# Editing a nanobody against an AMP-binding enzyme C-terminal domain

Target sequence: MFKTGGENVFPCEIETVLEAHPAVLYSAVIAAPDNIYDEVAHAHVMVVPGAKVTVEELEAWCREHLASFRVPRILRIHPSLPLLASGKVDKLRLREMTEET

Starting nanobody sequence: QVQLVESVGGLVQPGDSLRLSCAASGPNFDDYNMAWFRQVPGKEREFVSHINVIGSTVYADSVEGRFTISRDSAKRTVYLQMNTLAPEDTAAYYCAAIPPRGALRGSGGPNISWGQGTLVTVSS

Predicted complex (target, then binder):
């Protein structure tokens, strides 16, 4: 959980909405610093290999299914997501990858 | 680990239809996204269709409108209905089970379970 402009944001709620899209396999939502809202959601999505879907389409999907403060500020599509030894998504490494660009 | 067995494919004529089935064994079938891929010898394995756990579907452009993916939870089976087949649809077809979030392993990709593949030949 993190806060966006004083509102509670639960990454799993956003991840559930993203993964309901038929082109989305997995997602991971992380909090990122924002000058105005303290933290905002960044969404990292793995799509079905070879399926055609755009970032714009997934952003529109989020706006349709989420309250505005939960909509990811940034959404990126990746060929794969970094994993922990447990098999879960390594959110710390995702944060590092996105901050180093 | 889920195990997948595809139905026997076949040799068909252009314009024919064929239905493939893929029976899954193992726990938690309803937690897996299911997909079909195909491979022409000498080429990379190509996406065909995907159905998620809530039944929503997506298709490759080359098959959209002609192919339909579906799933039957009671039979633990995924299907691919292939209509209006053309010679370019000739390939080995693979059923795939994509693990739920949190079951990923290793190098950053899903540990997809694959069927053995079944050959579909559309005569030219």
């Amino acid at each position: 959980m993190f806060k966006t402009g004083g509102e509670n944001v639960f990454p799993c709620e956003i991840e559930t909405v993203l993964e309901a899209h038929p082109a989305v396999l997995y997602s991971a939502v992380i909090a990122a610093p924002d000058n105005i809202y303290d933290e905002v959601a960044h969404a990292h999505v793995m799509v079905v290999p070879g399926a055609k879907v755009t970032v714009e389409e997934l952003e529109a999907w989020c706006r349709e299914h989420l309250a505005s403060f939960r909509v990811p500020r940034i959404l990126r599509i990746h060929p794969s997501l970094p994993l922990l030894a447990s098999g879960k998504v390594d959110k710390l490494r995702l944060r590092e990858m996105t901050e180093e660009t | 680990q889920v195990q997948l067995v595809e139905s026997v494919g076949g040799l068909v004529q252009p314009g024919d239809s064929l239905r493939l089935s893929c029976a899954a064994s193992g726990p938690n079938f309803d937690d897996y996204n299911m997909a079909w891929f195909r491979q022409v010898p000498g080429k990379e394995r190509e996406f065909v269709s995907h159905i998620n756990v809530i039944g929503s579907t997506v298709y490759a452009d080359s098959v959209e409108g002609r192919f339909t993916i579906s799933r039957d939870s009671a039979k633990r089976t995924v299907y691919l209905q292939m209509n209006t087949l053309a010679p370019e649809d000739t390939a080995a077809y693979y059923c795939a089970a994509i693990p739920p979030r949190g079951a990923l392993r290793g190098s950053g990709g899903p540990n997809i379970s694959w069927g053995q593949g079944t050959l579909v030949t559309v005569s030219s």

The target is an AMP-binding enzyme C-terminal domain-containing protein from unclassified Candidatus Hydrogenedentes, possibly just one domain of it. The binder is a 124-residue nanobody (VHH). Residues are numbered sequentially along each chain, without an antibody scheme.

The site on the target combines a helix bearing Glu15, Glu19 and Ala20, a hydrophobic strand surface formed by Leu25, Tyr26 and Met46, and loops around Pro22, Pro49 and Leu83. The starting binder places CDR2 near target Ala20 and Pro22, CDR3 across the strands and glutamates, and its framework against the target loop from Val48 to Lys52.

All structures and outcomes here are computed predictions, unverified by experiment. Each design is made from the baseline, the best design so far, and compared with it.

## Design 1: p.Pro99Met

Binder Pro99, in CDR3, makes a backbone hydrogen bond to target Tyr26. Under p.Pro99Met, predicted affinity for the target goes down sharply, and the baseline stays.

The variant cannot be placed reliably on the target, so its contacts are unknown. The long methionine side chain may need more room than this position offers.

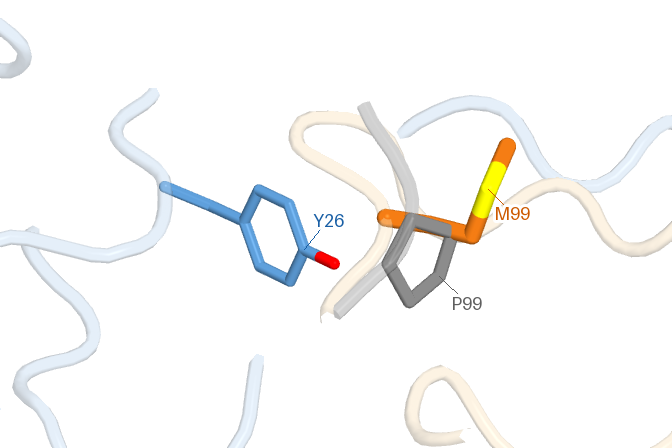
Binder p.Pro99Met is overlaid on the baseline pose near target Tyr26, with the old side chain gray, the new one orange and the target residue blue. Throughout, dashed lines are the polar contacts of just the one model drawn; the text goes by what most predictions agree on, which may be fewer bonds.

## Design 2: p.Arg105Ser and p.Pro110Leu

In the binder's CDR3, Arg105 grazes target Leu83, while Pro110 rests against target Tyr26 and Met46. The thing to know about p.Arg105Ser with p.Pro110Leu is that the pair strengthens the predicted interaction. Both edits enter the baseline.

Binder Ser105 remains marginal, whereas Leu110 keeps the proline's partners and adds target Leu25 and Pro49. Fuller coverage of this hydrophobic patch is a plausible reason for the gain, although neither edit is tested alone.

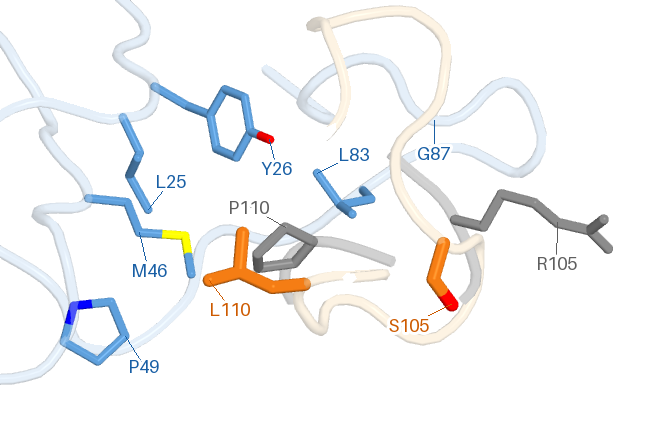
Binder p.Arg105Ser and p.Pro110Leu are shown with target Leu25, Tyr26, Met46, Pro49 and Leu83.

## Design 3: p.Pro99Ile and p.Arg101Tyr

Binder Pro99 bonds through its backbone to target Tyr26. Nearby in CDR3, Arg101 forms salt bridges with target Glu15 and Glu19, lies against Glu19 and Tyr26, and hydrogen-bonds to the target's Ser27 backbone. Assuming the binder acquires p.Pro99Ile and p.Arg101Tyr, the complex is expected to be far less stable. Neither edit is kept.

No dependable binding arrangement emerges. Tyrosine lacks arginine's positive charge and isoleucine may crowd the loop, but this design cannot separate the two effects.

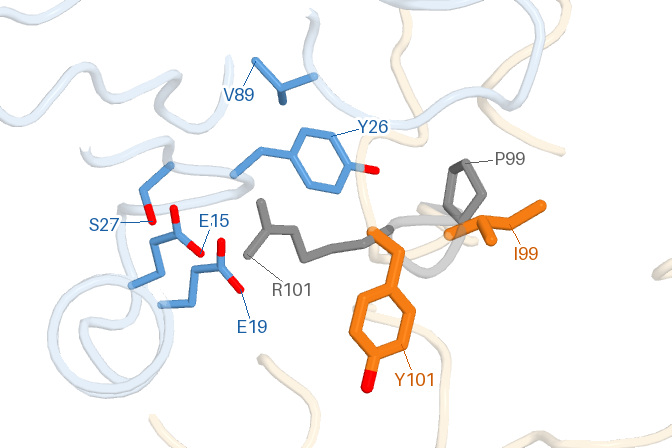
Binder p.Pro99Ile and p.Arg101Tyr are overlaid on the baseline pose near target Glu15, Glu19, Tyr26 and Ser27.

## Design 4: p.Arg101Ala

Alanine replaces binder Arg101, the partner of target Glu15 and Glu19. Predicted binding to the target, given p.Arg101Ala, drops steeply, and the baseline retains arginine.

The modelled placement is too uncertain to read contacts from. Alanine has neither the reach nor the charge to engage the acidic helix, which suggests that the arginine anchors the binder there.

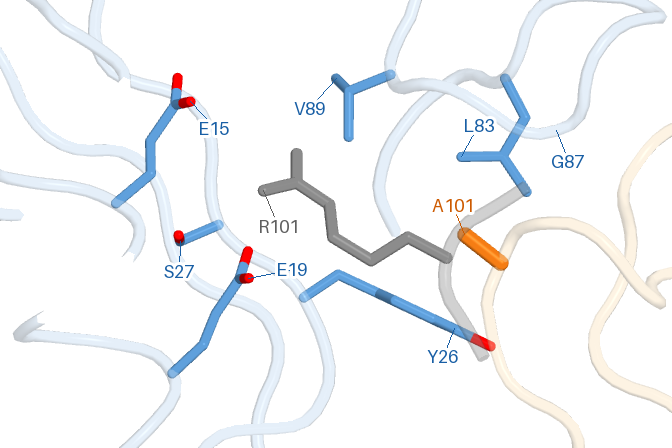
Binder p.Arg101Ala is shown with target residues including Glu15, Glu19, Tyr26 and Ser27.

## Design 5: p.Pro99Ile

Isoleucine again replaces binder Pro99, whose backbone bonds to target Tyr26, this time as the only edit. Note on p.Pro99Ile: predicted binding goes down a long way. The edit is discarded.

Once more the binder has no trustworthy position, even with Arg101 present. Branched isoleucine and flexible methionine fare alike, so bulk may be their shared problem.

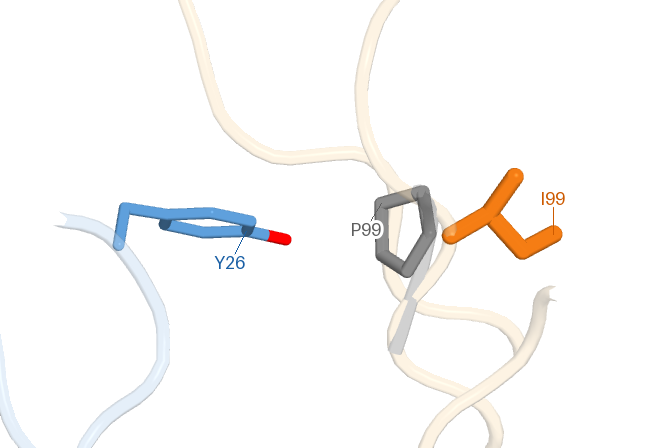
Binder p.Pro99Ile is overlaid on the baseline pose beside target Tyr26.

## Design 6: p.Ile54Phe and p.Pro100Leu

Binder Ile54, in CDR2, sits against target Ala20, and binder Pro100, in CDR3, just brushes target Tyr26. Under p.Ile54Phe and p.Pro100Leu, computed affinity goes down. The baseline is unchanged.

Binder Phe54 still meets only target Ala20, and binder Leu100 has no consistent partner. The extra hydrophobic bulk apparently finds nothing new to cover, though either edit could be responsible for the loss.

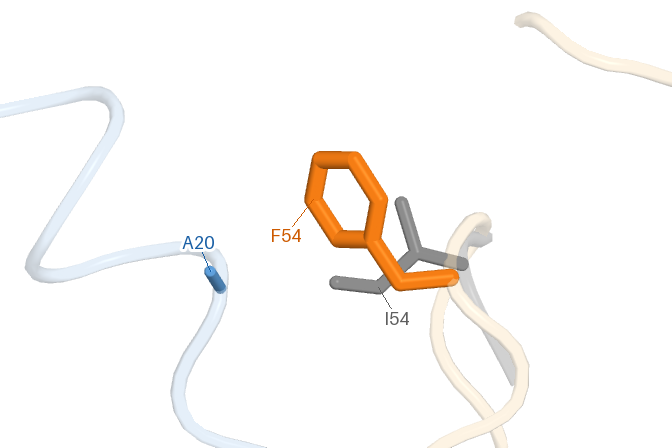
Binder p.Ile54Phe is shown beside target Ala20.

## Design 7: p.Val58Leu

Binder Val58, in CDR2, leans on target Pro22. The thing to know about p.Val58Leu is that it strengthens the modelled interaction. The edit joins the baseline.

Leucine reaches target Ala23 as well as Pro22, and its extra length probably fits this nonpolar loop more closely. Elsewhere, a hydrogen bond appears between the backbones of binder Gly108 and target Leu81.

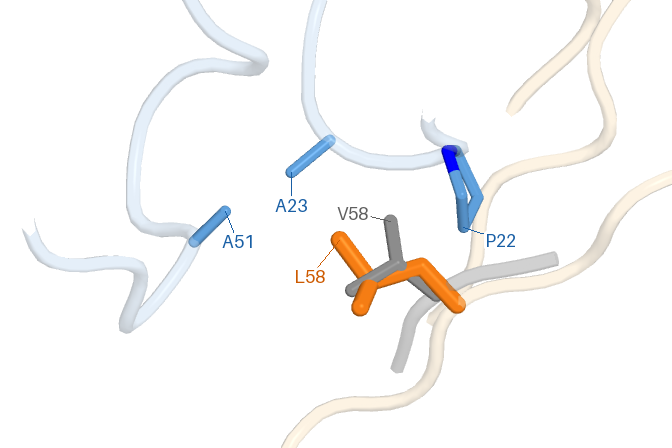
Binder p.Val58Leu is shown with target Pro22, Ala23 and Ala51.

## Design 8: p.Gly109Arg

Binder Gly109, in CDR3, makes only glancing contact with target Met46 and Ser80. Assuming the binder acquires p.Gly109Arg, the complex is predicted to be about as stable as before. Glycine stays in the baseline.

The arginine finds no lasting partner, and the bond between binder Gly108 and target Leu81 disappears. The level outcome suggests that this bond contributes little by itself.

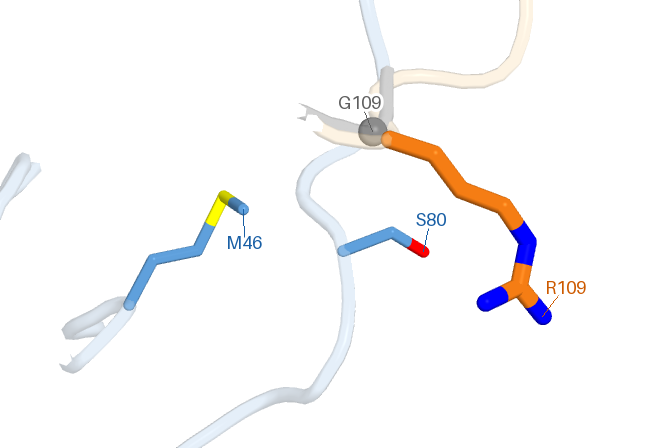
Binder p.Gly109Arg is shown with target Met46 and Ser80.

## Design 9: p.Asn52Ala

Binder Asn52, in CDR2, hydrogen-bonds to the backbone of target Ala20. Given p.Asn52Ala, expected binding to the target drops, so the edit is set aside.

Alanine makes no persistent contact. Backbone carbonyls at the end of a helix are often free to accept hydrogen bonds, and removing a well-placed donor probably explains the loss.

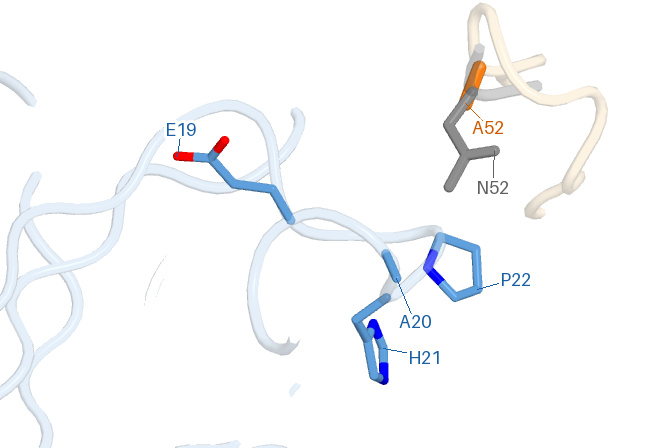
Binder p.Asn52Ala is shown with target Glu19, Ala20, His21 and Pro22.

## Design 10: p.Ser105Ile

Binder Ser105, introduced in design 2, skims target Leu83. Note on p.Ser105Ile: predicted binding stays roughly put. The baseline keeps serine.

Isoleucine also only skims that leucine, and the bond from binder Gly108 to target Leu81 is again lost without evident cost. Position 105 seems too peripheral for a hydrophobic side chain to help.

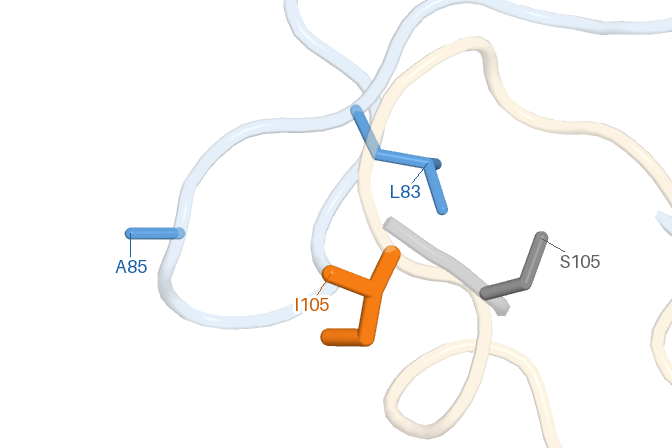
Binder p.Ser105Ile is shown with target Leu83 and Ala85.

## Design 11: p.Thr57Ala

Binder Thr57, in CDR2, lightly contacts target Pro22. Under p.Thr57Ala, predicted affinity holds about steady, and the edit is not carried forward.

Alanine preserves the same faint contact, so the threonine's hydroxyl and methyl groups probably add little to the interface.

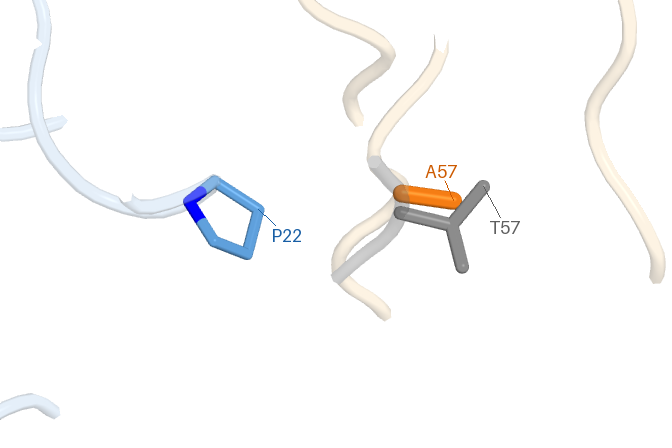
Binder p.Thr57Ala is shown beside target Pro22.

## Design 12: p.Pro99Ala

Alanine now replaces binder Pro99, with its backbone hydrogen bond to target Tyr26. The thing to know about p.Pro99Ala is that it strengthens the predicted interaction. This design becomes the baseline.

Binder Ala99 has no regular contact with the target. Binder Asn33, in CDR1, settles against target Leu25, while binder Leu104 and Leu110 lose touch with target Leu83 and Tyr26, respectively. These contacts do not clearly explain the gain. A small residue may release proline's backbone constraint without the crowding suspected for methionine and isoleucine.

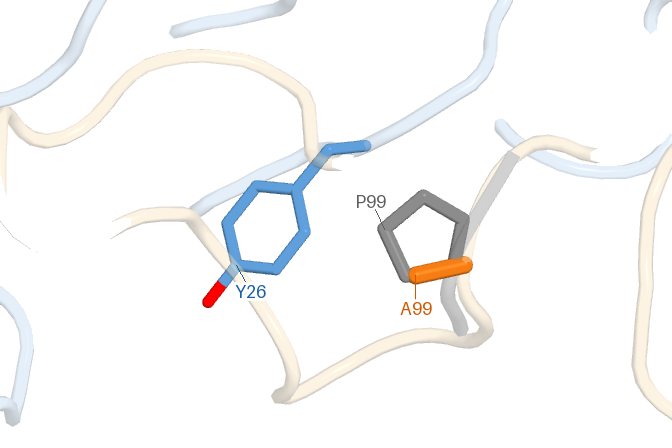
Binder p.Pro99Ala is shown beside target Tyr26.

## Design 13: p.Gly106Arg

Binder Gly106, in CDR3, sits just within reach of target Leu83. Assuming the binder acquires p.Gly106Arg, the modelled complex is about as stable as before. The baseline stays.

Arginine makes the same marginal contact. This part of the loop likely has room for a large side chain but offers it no useful partner.

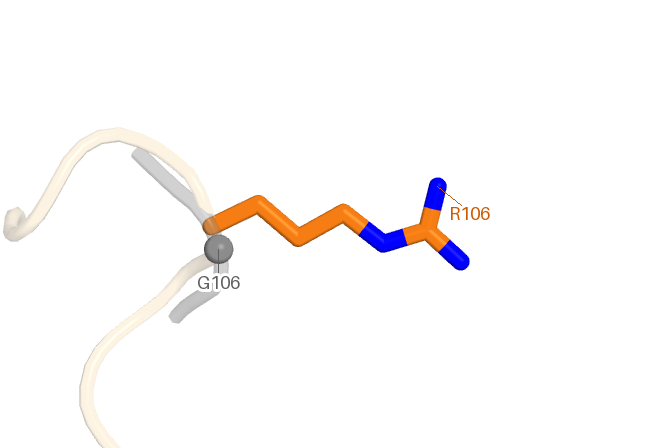
Binder p.Gly106Arg is shown with no target residue close enough to draw.

## Design 14: p.Asn52Lys

Lysine replaces binder Asn52, which bonds to the target's Ala20 backbone. Computed binding to the target, given p.Asn52Lys, drops by a large margin. Asparagine is retained.

The lysine hydrogen-bonds to the backbones of target Glu19, His21 and Val24 and lies against target Pro22. The backbones of binder Ala99 and Pro100 gain bonds to target Tyr26, and binder Leu104 regains target Leu83. However, binder Asn33 and His50 lose target Leu25, and binder Ile54 loses target Ala20. The longer side chain may disturb this packing while burying a charge without an acidic partner, at a cost the added hydrogen bonds do not repay.

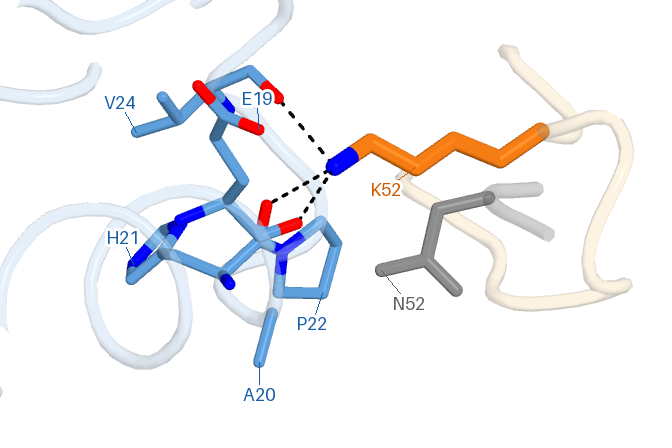
Binder p.Asn52Lys is shown with target Glu19, Ala20, His21, Pro22 and Val24.

## Design 15: p.Leu104Gln

Binder Leu104, in CDR3, nestles against target Tyr26 and Met46. Note on p.Leu104Gln: predicted binding goes down. Leucine remains in the baseline.

Glutamine has no sustained contact, although binder Ala99 gains a backbone bond to target Tyr26 and binder Leu110 meets that tyrosine again. A polar amide is probably a poor substitute for leucine on this hydrophobic surface.

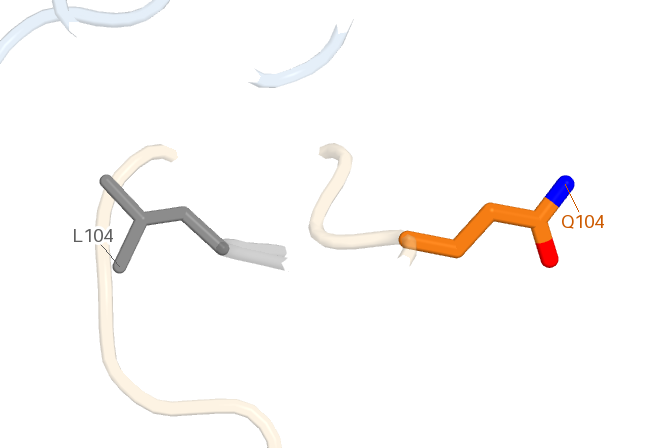
Binder p.Leu104Gln is shown with the old binder overlaid on the new pose and no target residue near enough to draw.

## Design 16: p.Pro100Ala

Binder Pro100, in CDR3, has no consistent target contact in the current baseline. Under p.Pro100Ala, predicted affinity goes up, and the edit is kept.

Alanine has no consistent contact either. Its neighbor, binder Arg101, gains a hydrogen bond to target Thr16 and gives up its contacts with target Tyr26 and Ser27. The benefit is probably indirect, with a freer backbone letting the arginine settle toward the acidic helix.

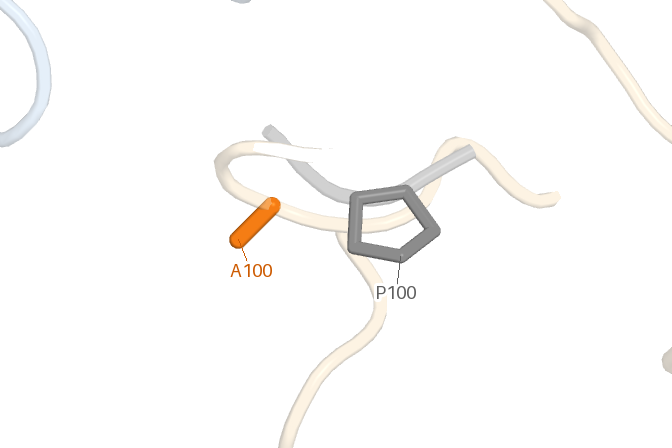
Binder p.Pro100Ala is shown with no target residue close enough to draw.

## The final design

The best design overall carries p.Val58Leu, p.Pro99Ala, p.Pro100Ala, p.Arg105Ser and p.Pro110Leu. It is predicted to bind far better than the starting nanobody, and its interface is modelled with confidence.

Final nanobody sequence: QVQLVESVGGLVQPGDSLRLSCAASGPNFDDYNMAWFRQVPGKEREFVSHINVIGSTLYADSVEGRFTISRDSAKRTVYLQMNTLAPEDTAAYYCAAIAARGALSGSGGLNISWGQGTLVTVSS

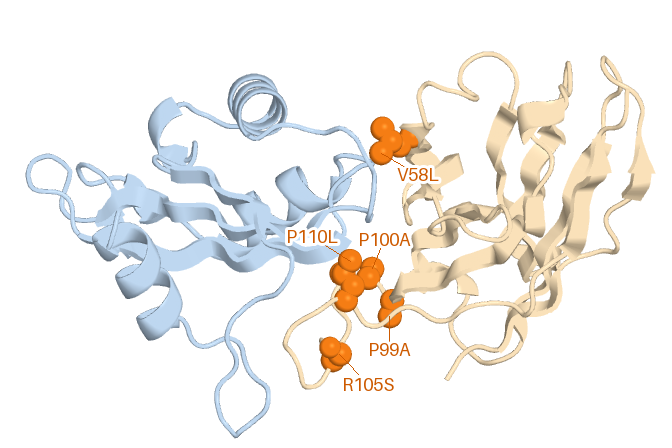
The whole final complex is shown with the target pale blue, the binder pale orange and the side chains that differ from the start as orange spheres.

## What this target wants from a binder

The predictions favor a long, positive side chain at binder position 101, where arginine pairs with target Glu15 and Glu19, and a short, neutral hydrogen-bond donor at 52, where asparagine meets the target's Ala20 backbone. They also favor leucines on the nonpolar surfaces: binder Leu58 on target Pro22 and Ala23, and binder Leu104 on target Tyr26, Met46 and Leu81. Binder Leu110 covers target Leu25, Met46 and Pro49, though its benefit is inferred from a paired edit.

Binder Asn33, Phe37, Phe47, His50 and Ile98 supply further packing, and binder Asp61 pairs with target Lys52, but no edit tests these positions.

Within CDR3, the predictions prefer small alanines at 99 and 100, apparently for their effect on loop shape. They disfavor bulk at 99, removal of the arginine at 101, alanine or lysine at 52, and polar glutamine at 104. The single edits at the binder's peripheral positions 57, 105, 106 and 109 make little predicted difference.